# Editing a helical minibinder against a MarR family regulator

How do you grip a patch made mostly of alanine, leucine, valine and methionine, with a few charged residues mixed in? Nonpolar side chains offer no hydrogen bonds, so a binder has to match their shape while also accommodating nearby charges and backbone groups. The target here is a MarR family transcriptional regulator from Comamonadaceae, and the binder is a 91-residue miniprotein that faces it with helices 3 and 4.

Target sequence: MPMDFLWRIEDQAFPLTVTDPVDIRNAAVLVAAGLVEAELPNESDASERPGVVLCITPLGRAALKRMRDKPA

Starting binder: MASNANARSAAARRRNRRLTAREIRRYQRRAERRIRELARRNPSADAIAAYDWAFDYLDDLAEEAETDPSFTRDIFLRRLSAVLIIVRGEQ

Folding the sequences together gives this model.
Amino acid sequence: MPMDFLWRIEDQAFPLTVTDPVDIRNAAVLVAAGLVEAELPNESDASERPGVVLCITPLGRAALKRMRDKPA
Amino acid sequence: MASNANARSAAARRRNRRLTAREIRRYQRRAERRIRELARRNPSADAIAAYDWAFDYLDDLAEEAETDPSFTRDIFLRRLSAVLIIVRGEQ
């Protein structure tokens, strides 16, 4: 799930190496939404090559804050 | 026949053109309707937070698509699809 991945990397040091194909696919969704910047292998290579998350964007930081501050 | 080459060129121009405000709002309303349908099926607190975030994201996306001259139809639809993938992952 893309947001679970974003939560897991929130406090990581960047650049962050990502090797799990599921995490690479989740990162690709976050890149498409503009929530992270990353250098990712294409889908045919994802199981064989790592990706690198370069940063969480301001939009990604805002998404994490928004979901943490759930309305009651 | 030149019609096939024209169709491929027209499709490329459609992907790279900007959307009108009317088209943007139509896509936004359809995406929001889909999110409301998901919310009825899965009303968990975590899923509701993702749906609320997505409504704000779509408002900002629509505004950016209307104001940024480089914001093509292809960019808009990819962002819209990504948002829907994200909110469906909260089911």

All structures and outcomes here are model predictions, so experiments could tell a different story. Each step edits the incumbent, meaning the best design so far, and is judged against it. Edited residues always belong to the binder.

## Step 1: D46→M, R79→I, E90→K

D46 on helix 3 forms a salt bridge with target K70. On helix 4, R79 grazes target A32, A33 and G34, and E90 sits near the like-charged target D4. The short version: likely much worse binding.

The binder shifts. M46 and I79 find no steady partner, K90 only brushes target N26, and binder A49 and W53 lose contact with target K70 and R66, respectively. No single edit can be blamed.

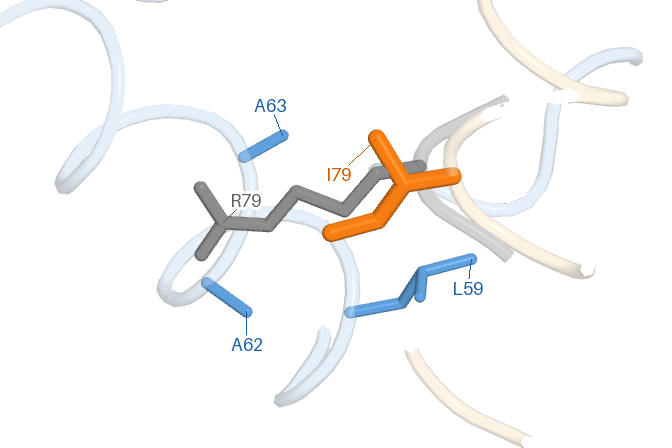
R79→I near target L59, A62 and A63, with the old binder laid onto the new pose; in close-ups, old side chains are gray, new ones orange and target residues blue. Throughout, dashed lines are the polar contacts of just the one model drawn; the description keeps to bonds found in a majority of the models.

## Step 2: W53→Y, R79→Y, E90→F

W53 on helix 3 lies against target L35, A63, R66 and M67, while R79 and E90 sit as before. The resulting complex is likely far looser than the incumbent's.

The model cannot place this binder with confidence. Shrinking the well-packed tryptophan is a plausible cause, though the other edits confound it.

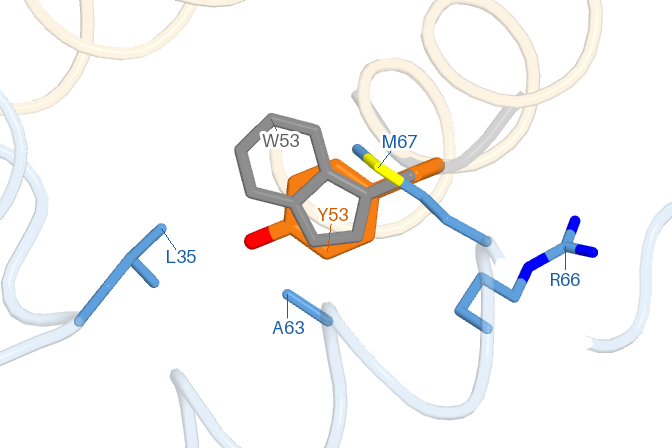
W53→Y with target L35, A63, R66 and M67, the variant laid onto the earlier pose.

## Step 3: Y57→R

Y57 on helix 3 hydrogen-bonds to the backbone of target A33 and rests against target A33 and L59. With arginine in place, predicted engagement is much worse.

No reliable pose emerges. In this background, a flexible, charged chain apparently cannot replace a ring that supplies both packing and a hydrogen bond.

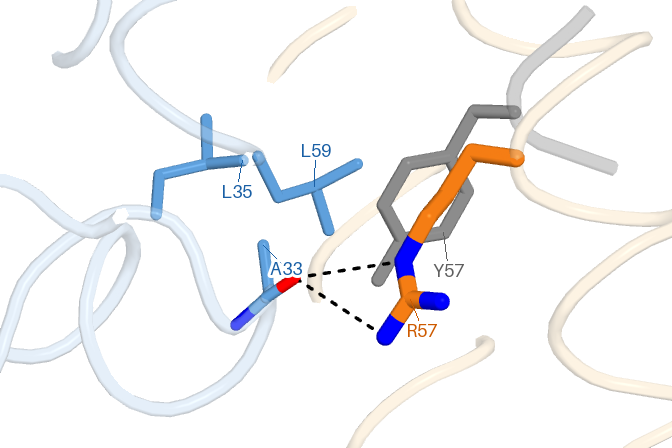
Y57→R with target A33, L35 and L59.

## Step 4: W53→Y

This time only the tryptophan covering target L35, A63, R66 and M67 changes. Per the model, binding drops sharply.

The placement is again uncertain, so this edit alone could explain step 2. Tyrosine is aromatic too, but its single ring probably cannot span what the indole does.

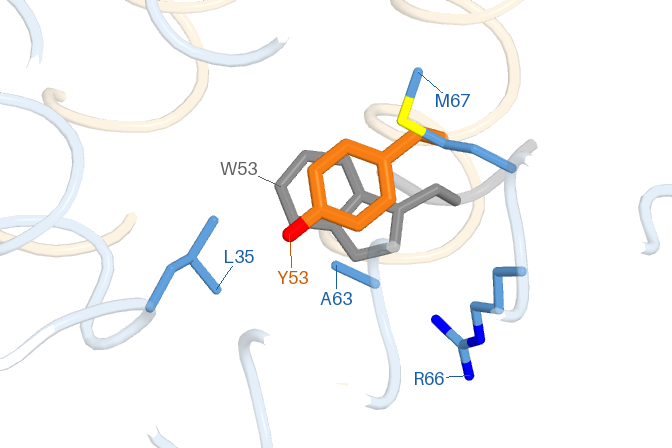
W53→Y with target L35, A63, R66 and M67.

## Step 5: A50→F

A50 on helix 3 just reaches target M67. Compared with the incumbent, the variant shows a loss of predicted affinity.

F50 nestles against target M3 and M67, but the salt bridge from binder D46 to target K70 disappears. The bulky ring may gain its contacts by disturbing its neighbors.

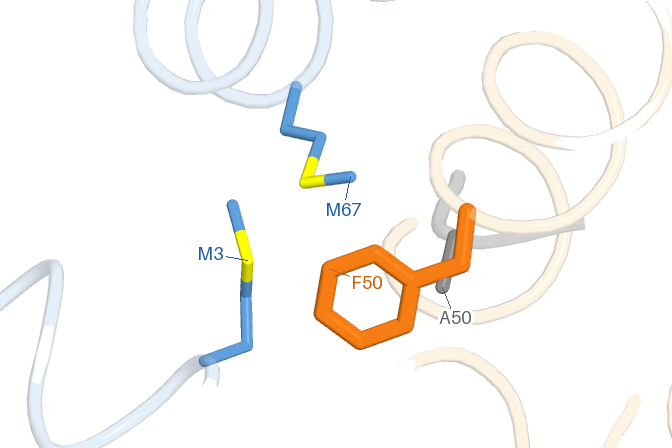
A50→F with target M3 and M67.

## Step 6: A50→I

The same alanine, at the edge of target M67, now becomes isoleucine. In the model, binding appears essentially unaffected, and the incumbent stays.

I50 also meets target M3 and M67, without costing the salt bridge. There seems to be room for a medium side chain, but no reward for it.

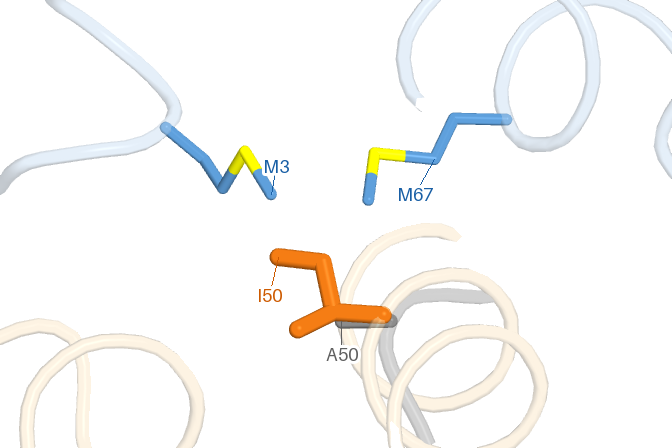
A50→I with target M3 and M67.

## Step 7: Y57→R, G89→S, E90→M

Y57 contacts target A33 and L59, G89 skims target M1, and E90 lies near target D4. The short version: likely worse binding.

R57 keeps the backbone hydrogen bond but loses the packing. S89 brushes target M1 and P2, M90 settles against target M3 and W7, and binder D46 and A49 both leave target K70. The penalty is smaller than for Y57→R alone, so the helix 4 edits may partly compensate.

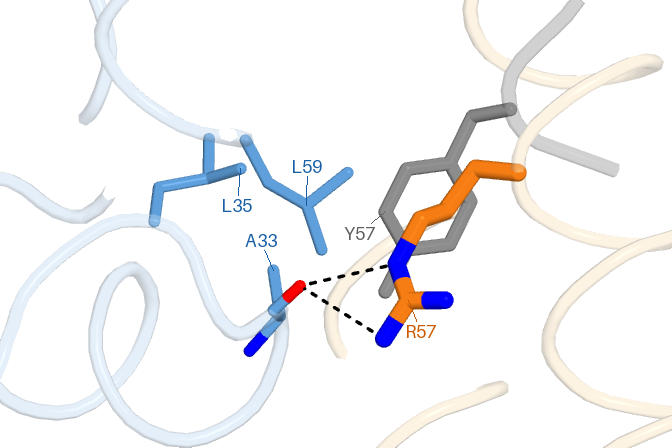
Y57→R with target A33, L35 and L59.

## Step 8: A45→P, A82→G, G89→S

A45 on helix 3 grazes target K70, A82 on helix 4 presses against target A32 and A33, and G89 skims target M1. The complex is likely tighter, and this design becomes the incumbent.

The new residues touch little: P45 has no steady partner, G82 brushes target V29, A32 and A33, and S89 brushes target M1 and P2. Elsewhere, binder R78 now packs against target A32, binder R79 hydrogen-bonds to the target A33 backbone, and binder E90 no longer crowds target D4. Removing the methyl at 82 may let helix 4 seat better, but none of the three edits is isolated.

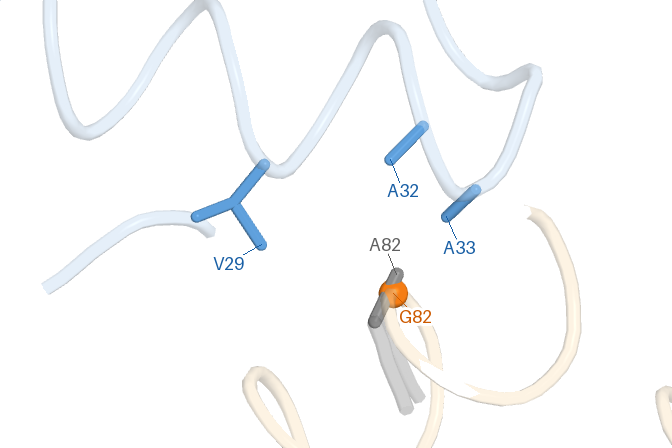
A82→G with target V29, A32 and A33.

## Step 9: W53→Y, Y57→L, G82→E

W53 covers its usual patch, Y57 holds the target A33 backbone and L59, and G82 lies lightly over target V29, A32 and A33. With these edits, the target is predicted to be engaged far less well.

There is no trustworthy pose. W53→Y was already costly alone. Leucine also lacks a side-chain hydrogen bond donor, and glutamate brings charge to a nonpolar spot.

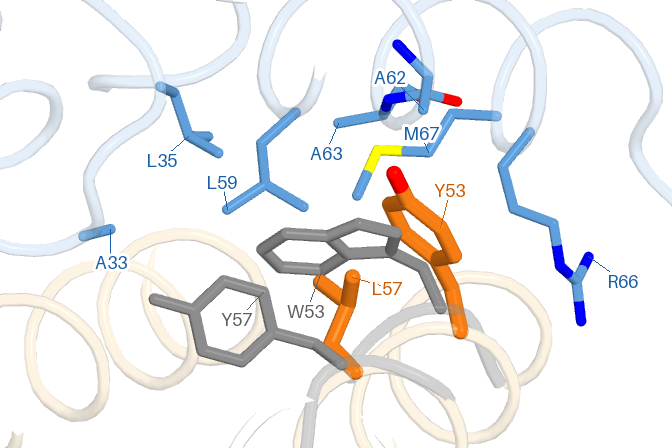
W53→Y and Y57→L with target A33, L35, L59, R66 and M67, the variant laid onto the earlier pose.

## Step 10: R78→Y, I85→L, I86→V

On helix 4, R78 leans on target A32, I85 on target V29, and I86 on target P2, M3 and V29. Per the model, binding falls steeply.

The binder has no dependable placement. Both isoleucine edits look conservative, but they reshape neighboring contacts with target V29. Their share cannot be separated from that of R78→Y.

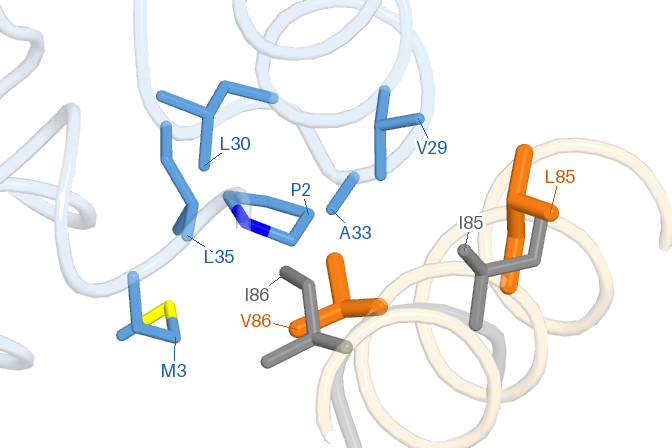
I86→V and I85→L with target P2, M3, V29 and L30.

## Step 11: Y57→R

In this incumbent, Y57 hydrogen-bonds to the target A33 backbone and packs against target L59. The variant shows about the same predicted affinity and is not carried forward.

R57 keeps the L59 contact but drops the hydrogen bond. Binder R79 trades its bond to target A33 for bonds to the backbone of target V31 and A32. That extra anchoring may explain why an edit so damaging in step 3 is tolerated here.

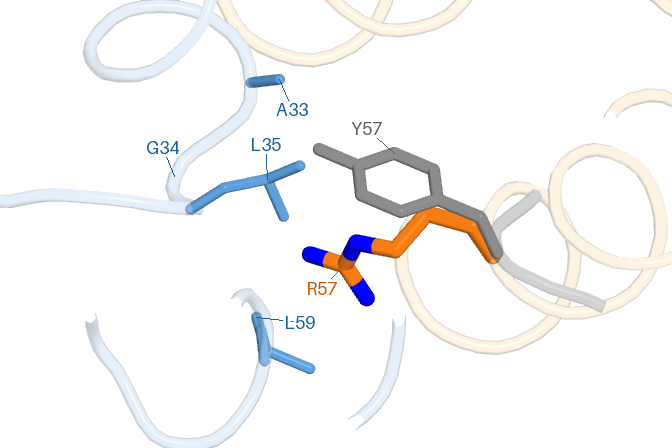
Y57→R with target A33, G34, L35 and L59.

## Step 12: A50→G, W53→Y, R79→H

A50 grazes target M67, W53 covers its patch, and R79 both packs against and hydrogen-bonds to target A33. Modeled together, the edits appear to impair binding severely.

No convincing pose is found, as with every W53→Y variant so far. That masks any separate cost of a helix-weakening glycine or the shorter histidine.

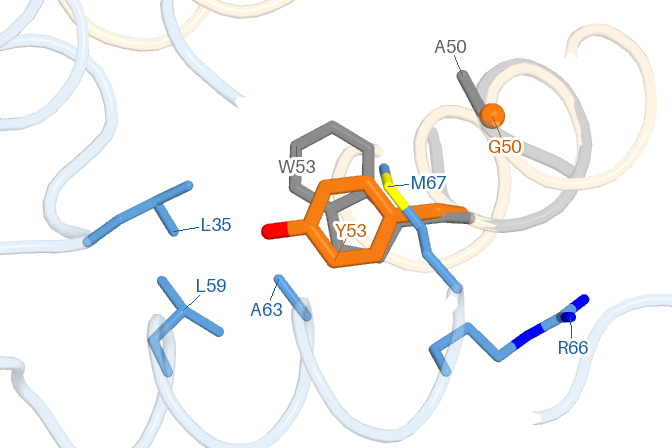
W53→Y and A50→G with target L35, A63, R66 and M67, the variant laid onto the earlier pose.

## Step 13: I86→V

I86 sits against target P2, M3 and V29. The short version: likely much worse binding.

Removing a single carbon leaves the model unsure where the binder goes, which could account for step 10. Valine is probably too short to meet all three partners.

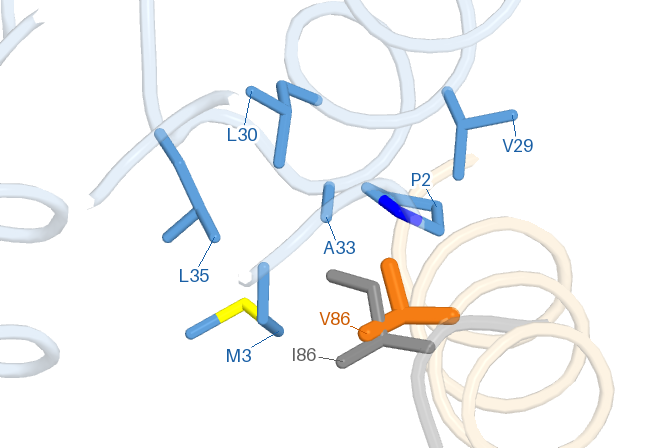
I86→V with target P2, M3, V29 and L30.

## Step 14: D46→F, R78→H, R79→S

D46 pairs with target K70, R78 leans on target A32, and R79 bonds to the target A33 backbone. This complex is likely far looser than the incumbent's.

The binder adopts a different pose, with H78 against target L59, S79 just reaching it, and F46 without a steady partner. Losing both arginine contacts along with the salt bridge plausibly unseats it.

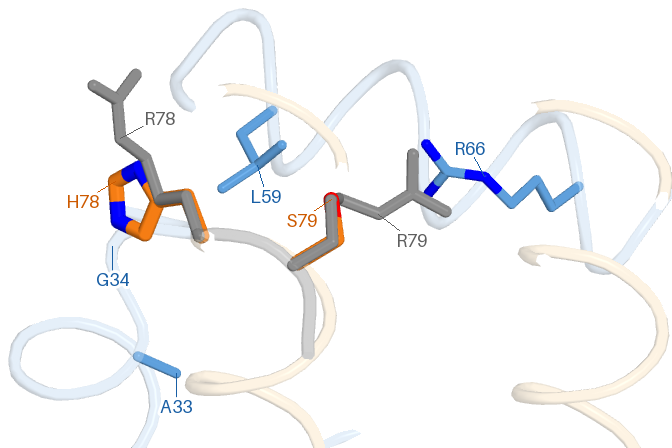
R79→S and R78→H with target A33, G34, L59 and R66, the old binder laid onto the new pose.

## Step 15: D56→P, R78→A, S89→A

D56 on helix 3 forms a salt bridge with target R66, R78 leans on target A32, and S89 brushes target M1 and P2. With these edits in place, predicted engagement is much worse.

P56 touches target R66 without pairing its charge, A78 hardly reaches target A32, and A89 packs against target P2. Binder W53 slides from target A63 and R66 toward M3, and binder R79 loses its hydrogen bond. Binder D52 and Y57 pick up target K70 and L35, respectively, evidently without compensating. Proline may distort helix 3, though it is not tested alone.

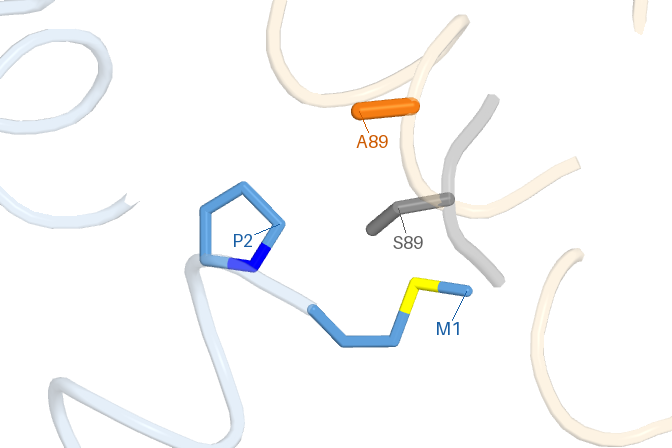
S89→A with target M1 and P2.

## Step 16: D46→R

D46 forms the salt bridge with target K70. Per the model, binding moves upward, making this the new incumbent.

R46 switches partners, pairing with target D4 and lying against target W7. Arginine's length and charge likely let it combine a salt bridge with aromatic packing, which aspartate does not manage here.

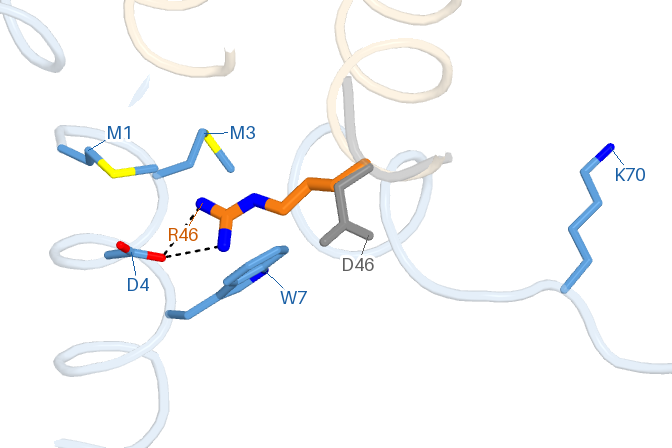
D46→R with target M3, D4, W7 and K70.

## Step 17: R46→D, I86→M, S89→V

R46 engages target D4 and W7, I86 meets target P2, M3 and V29, and S89 brushes target M1 and P2. The variant shows a large loss of predicted affinity.

Its placement is unresolved. Earlier incumbents docked with D46, so the reversion is probably not the whole explanation. Methionine may fit poorly where branched isoleucine sat, or valine may crowd the target's N-terminus.

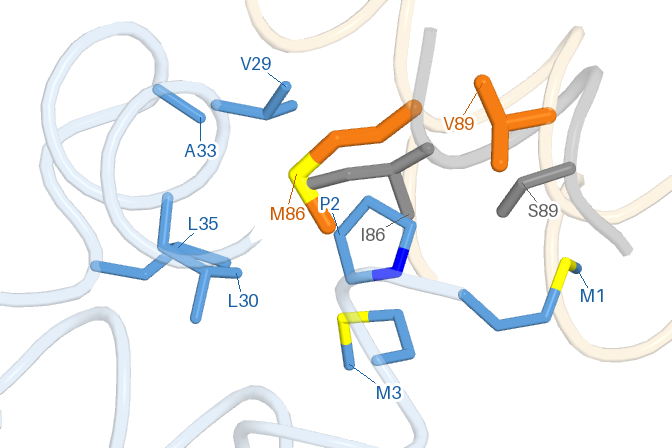
I86→M and S89→V with target M1, P2, M3 and V29.

## Step 18: W53→K

W53 still lies against target L35, A63, R66 and M67. In the model, lysine appears to impair binding severely.

No credible pose remains. Lysine lacks the indole's broad face and would put positive charge beside target R66. As with tyrosine, lost coverage is a likely cause.

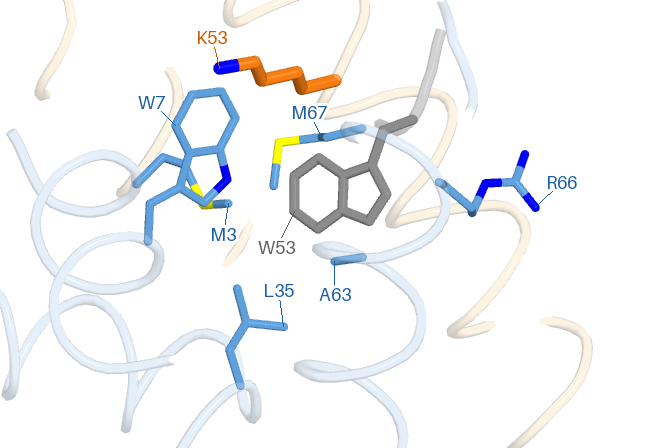
W53→K with target L35, A63, R66 and M67.

## What this target wants from a binder

The best design is the one from step 16, carrying A45→P, D46→R, A82→G and G89→S. Its interface is modeled with confidence, and its predicted binding is far better than at the start.

Final binder: MASNANARSAAARRRNRRLTAREIRRYQRRAERRIRELARRNPSPRAIAAYDWAFDYLDDLAEEAETDPSFTRDIFLRRLSGVLIIVRSEQ

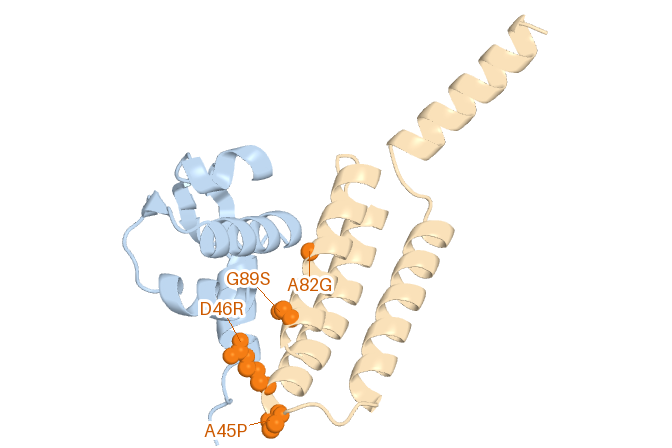
The final complex, with the target pale blue, the binder pale orange and side chains that differ from the start as orange spheres.

The predictions favor two closely fitted nonpolar anchors: binder W53 across target L35, A63, R66 and M67, and binder I86 against target P2, M3 and V29, with I85 alongside. Even the mild edits W53→Y and I86→V are costly alone.

Around those anchors, they favor arginine at binder position 46, reaching target D4 and W7. The best design also keeps D56 paired with target R66, R78 against target A32, and R79 bonded to the target A33 backbone, although these three are never edited singly. Tyrosine is the safer choice at 57, since tolerance of arginine depends on the background. P45, G82 and S89 are supported only as a set.

The predictions argue against shrinking either anchor, putting a bulky ring at 50, or assuming that extra hydrophobic contact means tighter binding.